The target is Stress response protein-like protein.

Target sequence: MKVLLGIGGSDDSIRALEKTVERAANAGDDLTVAIVDNPAVERSHEDIESKVEEVLDERGVDAAVRHLDGDPGSALVDLAENEGFEQLVLGGGETSPMGKIQIGNIAEFVLLNSHVTVTLVR

Starting nanobody, numbered sequentially: QVQLAETGGGLVQPGGARTLSCAASESVLSFGAVGWYRQAPGKPRELVAEIFPGGGKAYGDSLKGRFTISRDNAANTVNLQMNNLAPEDTALYYCNAGLRTGGAAESYWGQGTQVTVSS

The two are predicted to dock like this:
Amino acid sequence: MKVLLGIGGSDDSIRALEKTVERAANAGDDLTVAIVDNPAVERSHEDIESKVEEVLDERGVDAAVRHLDGDPGSALVDLAENEGFEQLVLGGGETSPMGKIQIGNIAEFVLLNSHVTVTLVR
Amino acid sequence: QVQLAETGGGLVQPGGARTLSCAASESVLSFGAVGWYRQAPGKPRELVAEIFPGGGKAYGDSLKGRFTISRDNAANTVNLQMNNLAPEDTALYYCNAGLRTGGAAESYWGQGTQVTVSS
């Protein structure tokens, strides 16, 4: 399966990275990891890339890594549709102490604007 | 049929700069995802940068800080500005334009332009 994973460096996106790479290792997915800007997160693209490479190496997965510029939601949708990805994976947001899920703005935009199958990983 | 032409290659000293230009025979550069790829001898072709119809940009491994892609619709070109070049940047650089029409993908490649960073 041709899979695009978008990550901005939040804890939920790092969990999504780990799970998606594990799936790719087991299923033989064609994985691309797209690093996007998230101003709520203090990690740089370089730090996120280092974490991505670490996770990929641990599982022996080859994946292309892309650094997206511009509006994160729009760039992810553009990449997924223009390069024919079958699935776009994002972190599923965080659960509040009251058990409600808080979906981020990037995920909301992607869900509303993409024709590609979107998976939110919790 | 779309024809893409790359220009701007050549011999460059380490630390130098270059601008590569991709021109198209038709207006495809305004509507497609347009990218620069490179291939060094014995290595697979890899993405350097691409620009999407919506204006978003994607860069390959940690190249964003030194390389910048831009689209000039008036000139019908897509340009790659490369700064602080190193011997590792020596490669044949290709322009690619990709279109998706009704779910079908079409891809057009140029012949490539060689960039050689002398060492």

All structures and outcomes here are computed predictions, untested by experiment.

In round 1, does the G54P, Y59L variant lose affinity for the target? Prediction: yes, by a wide margin. In the starting design, our baseline, CDR2's Gly54 grazes target Asp78, and Tyr59 makes a backbone hydrogen bond with target His67. The variant cannot be placed reliably. Proline may constrain the loop, or the tyrosine ring may support it, but either way both mutations are dropped.

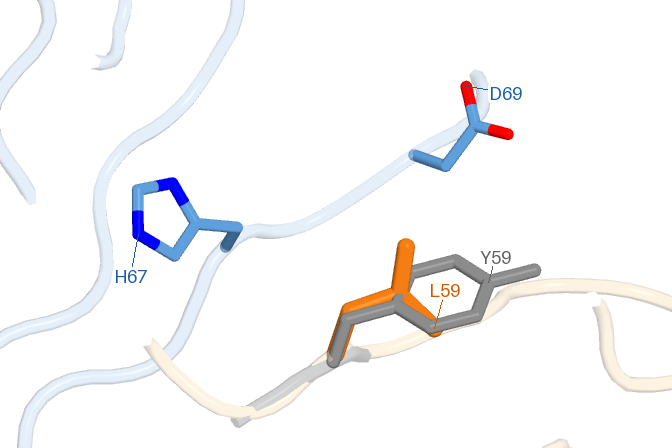
Y59L overlaid on the baseline pose near His67 and Asp69, with the old side chain gray, the new orange and target residues blue. These views use one predicted model apiece and draw its polar contacts as dashes; the description keeps to bonds found in a majority of the models.

In round 2, can you tell me if E50L with K57L compromises binding? Prediction: yes, severely. In CDR2, Glu50 forms a salt bridge with target Arg66, while Lys57 pairs backbones with target Asp69. With both replaced, no dependable pose emerges. Leucines may suit this charged surface poorly, and the baseline stands.

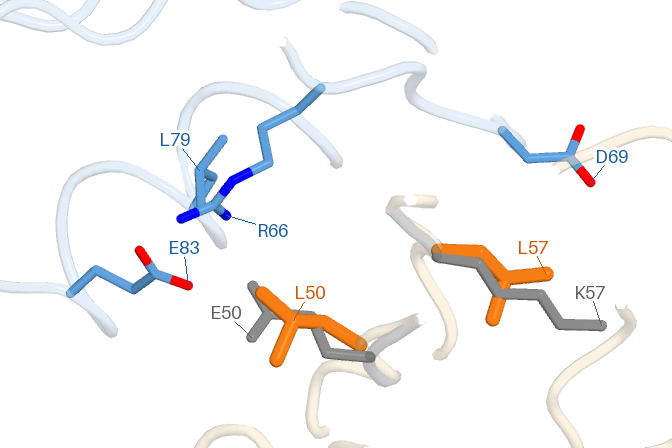
E50L and K57L overlaid near target Arg66, Asp69, Leu79 and Glu83.

In round 3, which binds more tightly, the G32N variant or the baseline? Prediction: the variant. Gly32 in CDR1 has no steady contact, whereas asparagine rests against target Asn82 and hydrogen-bonds to it. Amides both donate and accept hydrogen bonds, which plausibly makes them good partners. G32N joins the baseline.

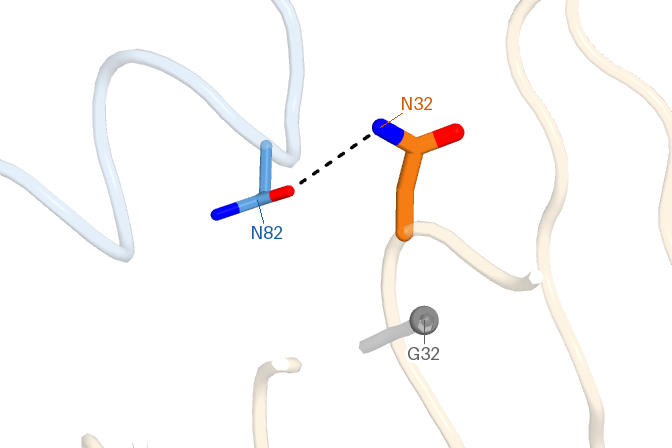
G32N beside target Asn82.

In round 4, what is the impact of N32L with F52L on binding strength? Prediction: it decreases sharply. Leucine cannot make Asn32's side-chain hydrogen bond, and it offers less surface than CDR2's Phe52, which lies against target Asp78, Leu79 and Asn82. The variant's placement is uncertain, so either loss could be responsible. Neither mutation stays.

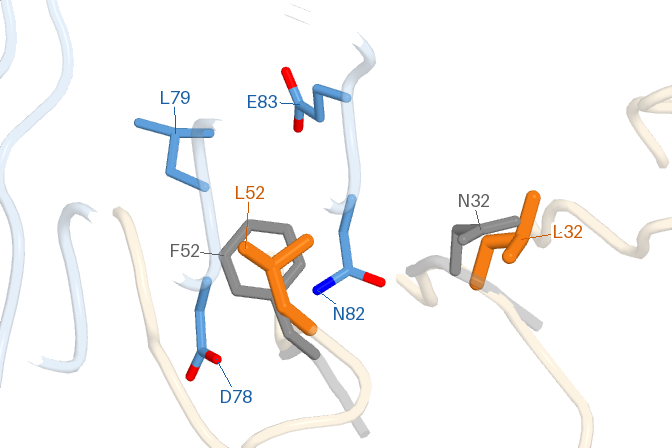
F52L and N32L overlaid near target Asp78, Leu79, Asn82 and Glu83.

In round 5, would the binder bind better or worse after F52W? Prediction: much worse. Tryptophan touches the same three target residues as phenylalanine and even adds a hydrogen bond to target Glu83, so the contacts do not explain the result. Perhaps the larger ring fits awkwardly. Phe52 remains.

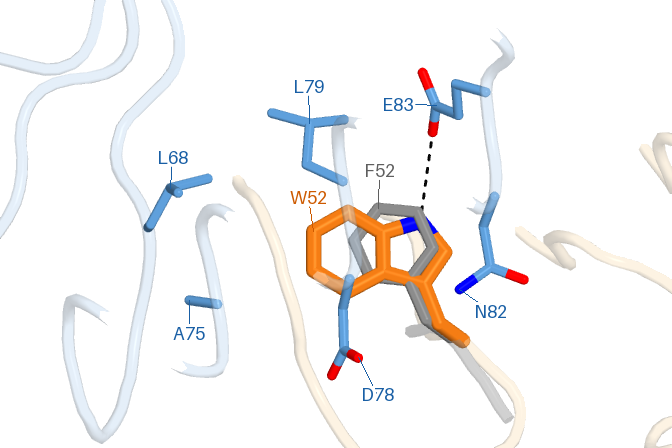
F52W among target Asp78, Leu79, Asn82 and Glu83.

In round 6, what would you expect from G56S with G98V? Prediction: stronger binding, probably. Gly56 in CDR2 hydrogen-bonds to target Asp78 through its backbone. Serine also bonds to Asp78 and adds packing against it and target Ala75, a spot that may suit a small polar group. Position 98 in CDR3 has no steady contact before or after, but could act indirectly. Both mutations are carried forward.

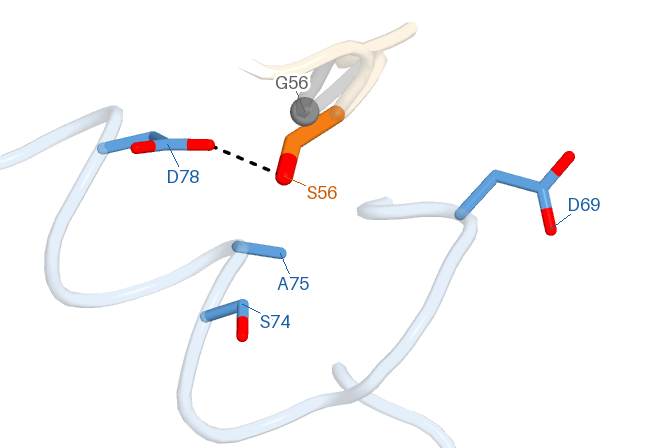
G56S near target Ala75 and Asp78.

In round 7, does the F31L, G54S, A105R variant lose affinity? Prediction: no, it gains affinity. Ser54 turns a glancing contact with target Asp78 into a hydrogen bond. In CDR3, Arg105 reaches where alanine does not, lying against target Asn82 and bonding to its backbone. Position 31 in CDR1 stays out of steady contact.

Other contacts shift too. The binder's Ala33 meets target Asn82, its Asp61 pairs backbones with target Val65, and its Arg100 forms a salt bridge with target Glu81. Meanwhile, binder Asn32 loses its hold on target Asn82, and binder Glu50 its bridge to target Arg66. All three mutations enter the baseline, with no way to divide the credit.

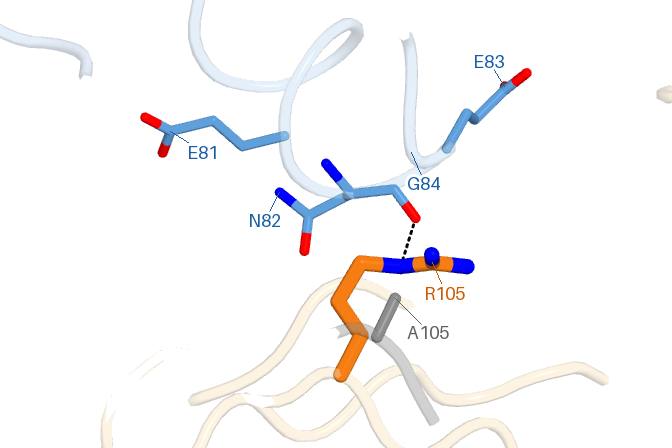
A105R near target Glu81, Asn82 and Glu83, with the old binder overlaid on the new pose.

In round 8, do F52W, S56N and R105K together compromise binding? Prediction: yes, heavily. They alter the ring against target Leu79, the serine against target Ala75 and the arginine against target Asn82, leaving no trustworthy pose. F52W fares badly alone and could be enough to explain this, so we learn little about the other two. The baseline holds.

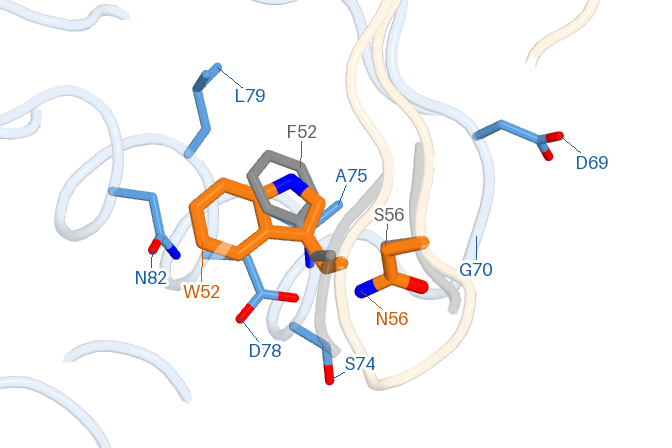
S56N and F52W overlaid near target Ala75, Asp78, Leu79 and Asn82.

In round 9, which binds more tightly, the E50D, F52Q, Y59M variant or the baseline? Prediction: the baseline, by far. Aspartate keeps the negative charge that Glu50 holds near target Glu83. Glutamine and methionine remove the aromatic rings from the positions meeting target Leu79 and His67. The variant cannot be positioned with confidence and is dropped, with the loss of Phe52's packing one plausible cause.

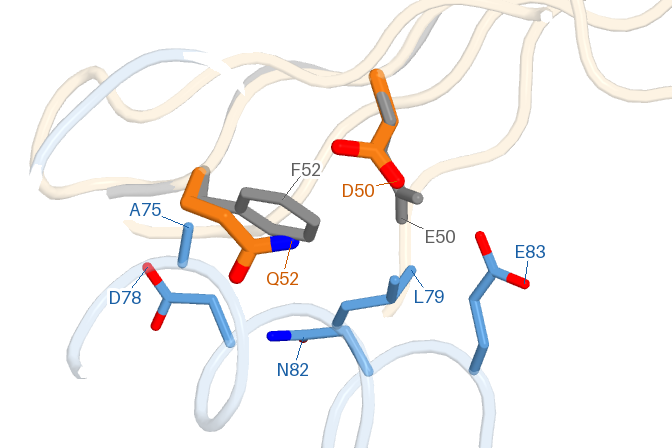
F52Q and E50D overlaid near target Asp78, Leu79, Asn82 and Glu83.

In round 10, how do A33V and S56N affect binding strength? Prediction: it is essentially unaffected. Valine in CDR1 touches target Asn82 just as alanine does. Asn56 keeps serine's contact with target Ala75 and adds hydrogen bonds to target Ser74, Asp78 and the Asp71 backbone. The binder's Glu50 regains its salt bridge while its Arg100 loses one. New hydrogen bonds must displace bonds to water, which may be why they bring no net gain. The baseline is unchanged.

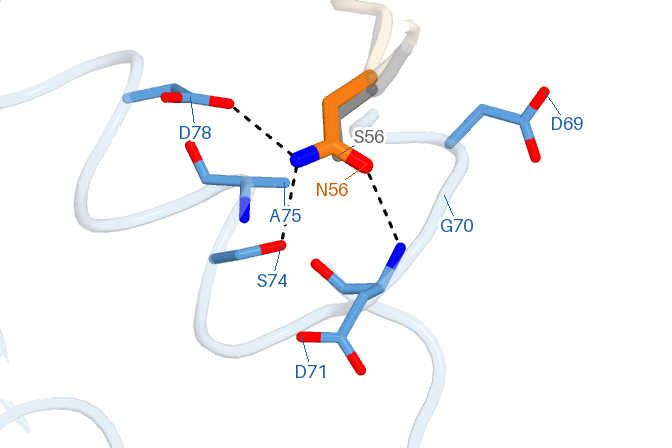
S56N near target Asp71, Ser74, Ala75 and Asp78.

In round 11, would binding be better or worse after E106T? Prediction: neither, it should be similar. Neither glutamate nor threonine makes steady target contact from this CDR3 position, so the charge seems to matter little. Glu106 stays.

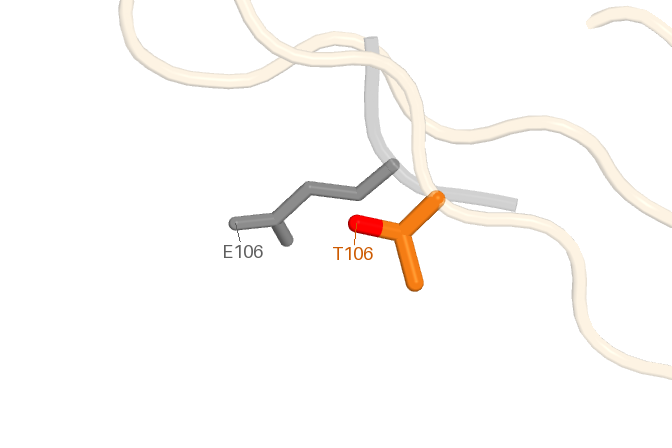
E106T, with no target residue close enough to draw.

In round 12, what would you expect from P53L with R100I? Prediction: tighter binding, probably. Ile100 trades arginine's salt bridge with target Glu81 for packing against Glu81 and Asn82, and the binder's Val98 now reaches Asn82 too. Even polar residues have carbon atoms to pack against, which may be worth more than an exposed charge pair. Position 53 in CDR2 makes no steady contact either way, though removing proline could reshape the loop. Both mutations join the baseline.

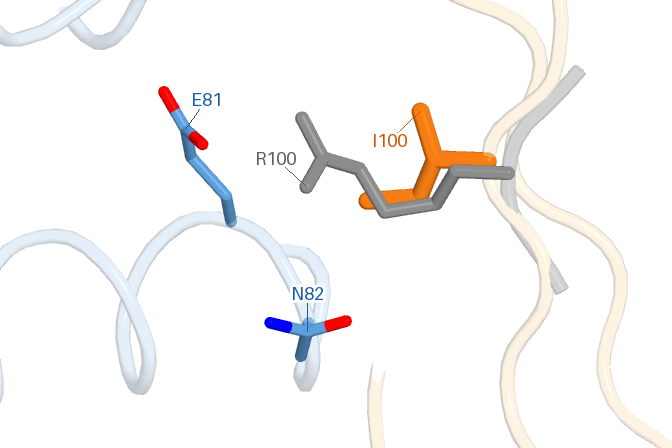
R100I beside target Glu81 and Asn82.

In round 13, does the A58V, R105Y variant lose affinity? Prediction: yes, a great deal. Where CDR2's Ala58 only brushes the target, valine presses against its Arg66, Leu68 and Leu79. Arg105 by now lies against target Asn82 and Glu83, but tyrosine keeps only Asn82. The binder's Val98 also loses target Asn82, and its Ile100 loses target Glu81. Either mutation may disturb the seating of CDR3, and neither is kept.

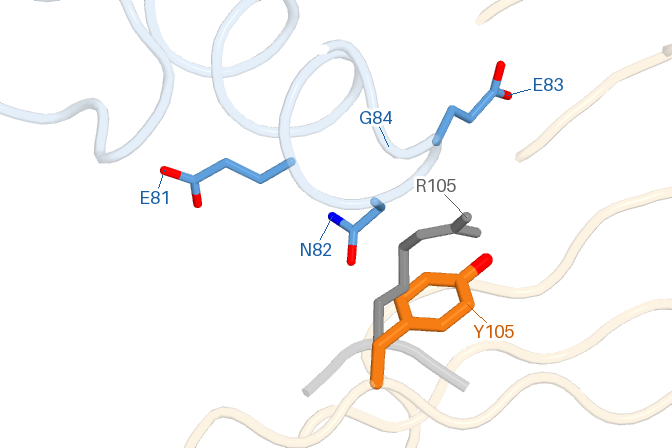
R105Y near target Glu81, Asn82 and Glu83.

In round 14, can you tell me if T101V with R105I compromises binding? Prediction: yes, it does. Position 101 in CDR3 has no steady contact with either side chain. Ile105 merely skims the target from Glu81 to Gly84, suggesting that a shorter, uncharged residue cannot replace arginine's packing. The baseline stands.

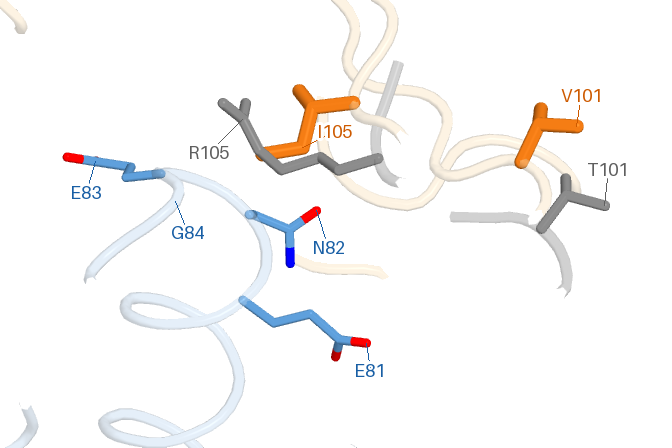
R105I and T101V, with target Glu81, Asn82, Glu83 and Gly84.

In round 15, which binds more tightly, the S56L, K57Y, Y59F variant or the baseline? Prediction: the baseline. Leu56 adds target Ser74 to the Ala75 contact, and Phe59 preserves the backbone bond with target His67. Tyr57, however, loses lysine's backbone bond with target Asp69 and sits only loosely nearby. Weaker pairing along this strand is a plausible cause, though it is not isolated. All three are dropped.

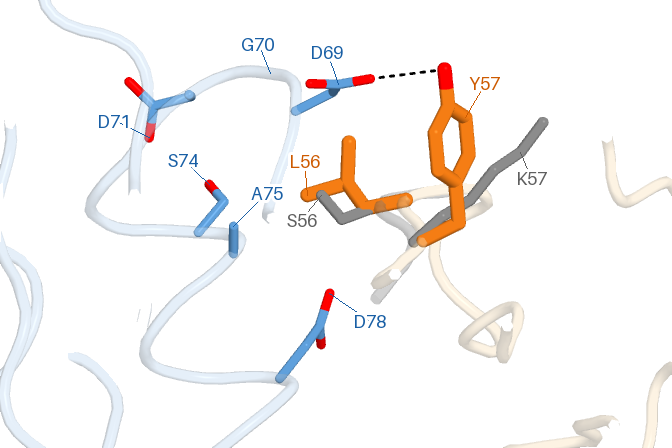
S56L and K57Y near target Asp69, Ser74 and Ala75.

In round 16, what is the impact of N32D with S54N on binding strength? Prediction: it decreases. Asp32 grazes target Asn82 as asparagine does, and Asn54 keeps serine's hydrogen bond to target Asp78. The contacts leave the loss unexplained, although extra negative charge near an acidic helix could be unfavorable. Neither mutation is kept.

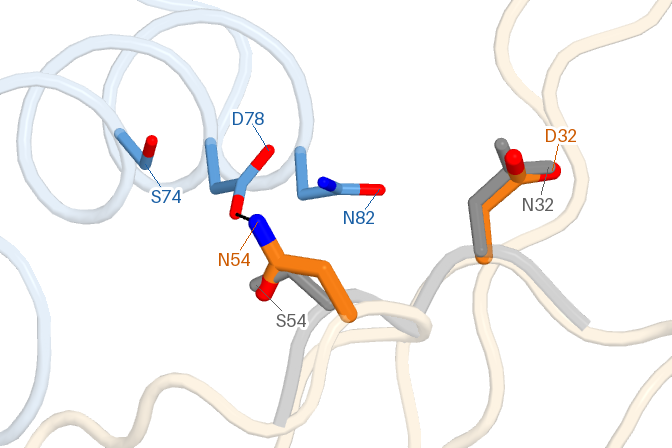
S54N and N32D near target Ser74, Asp78 and Asn82.

In round 17, would the binder bind better or worse after R105L? Prediction: worse, apparently. Leucine retains the contact with target Asn82 but loses Glu83. This lone mutation agrees with the tyrosine and isoleucine variants, suggesting that arginine's reach and positive charge suit the acidic end of the helix. Arg105 stays.

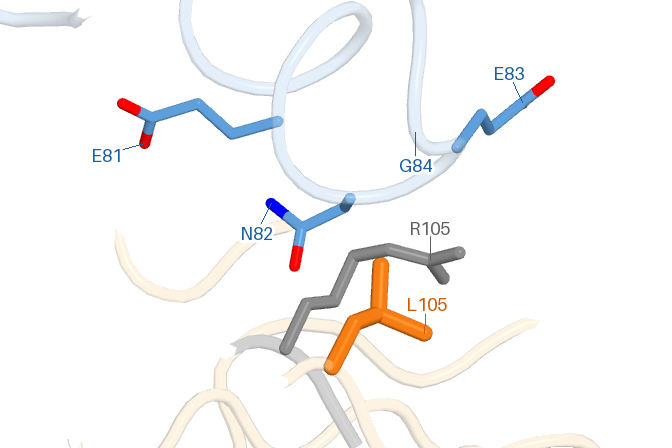
R105L near target Glu81, Asn82 and Glu83.

The best design overall comes from round 12 and is predicted to bind far better than the start. It carries F31L, G32N, P53L, G54S, G56S, G98V, R100I and A105R.

Final sequence: QVQLAETGGGLVQPGGARTLSCAASESVLSLNAVGWYRQAPGKPRELVAEIFLSGSKAYGDSLKGRFTISRDNAANTVNLQMNNLAPEDTALYYCNAVLITGGARESYWGQGTQVTVSS

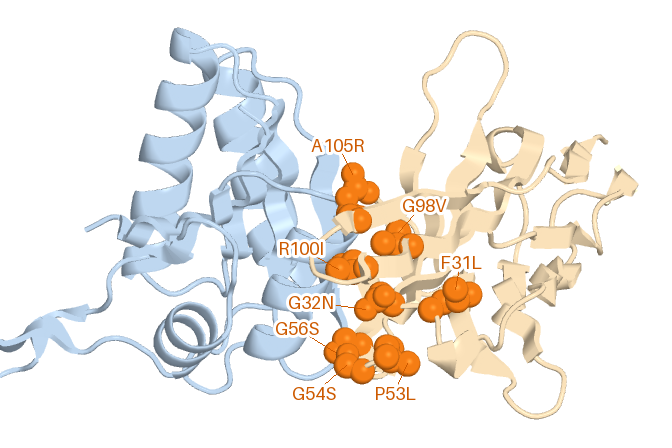
The final complex, with the target pale blue, the binder pale orange and side chains that differ from the start as orange spheres.

So what does this target want from a binder? Along its exposed strand, the predictions favor backbone pairing from binder Lys57, Tyr59 and Asp61 to target Asp69, His67 and Val65. Nearby, framework Leu47 rests on target Arg66 and framework Lys64 forms a salt bridge with target Glu49.

On the target's helix, the predictions favor phenylalanine at binder position 52 against Asp78, Leu79 and Asn82, with small polar residues at 54 and 56 facing Asp78 and Ala75. Target Asn82 is the hub, also met by the binder's Ala33, Val98 and Ile100, while a long, positive Arg105 extends to target Glu83.

The predictions most directly disfavor tryptophan at 52 and leucine at 105. Combined mutations also caution against other replacements for Phe52, hydrophobic residues at 57, and tyrosine or isoleucine at 105. Extra hydrogen bonds alone are no guarantee of better predicted binding.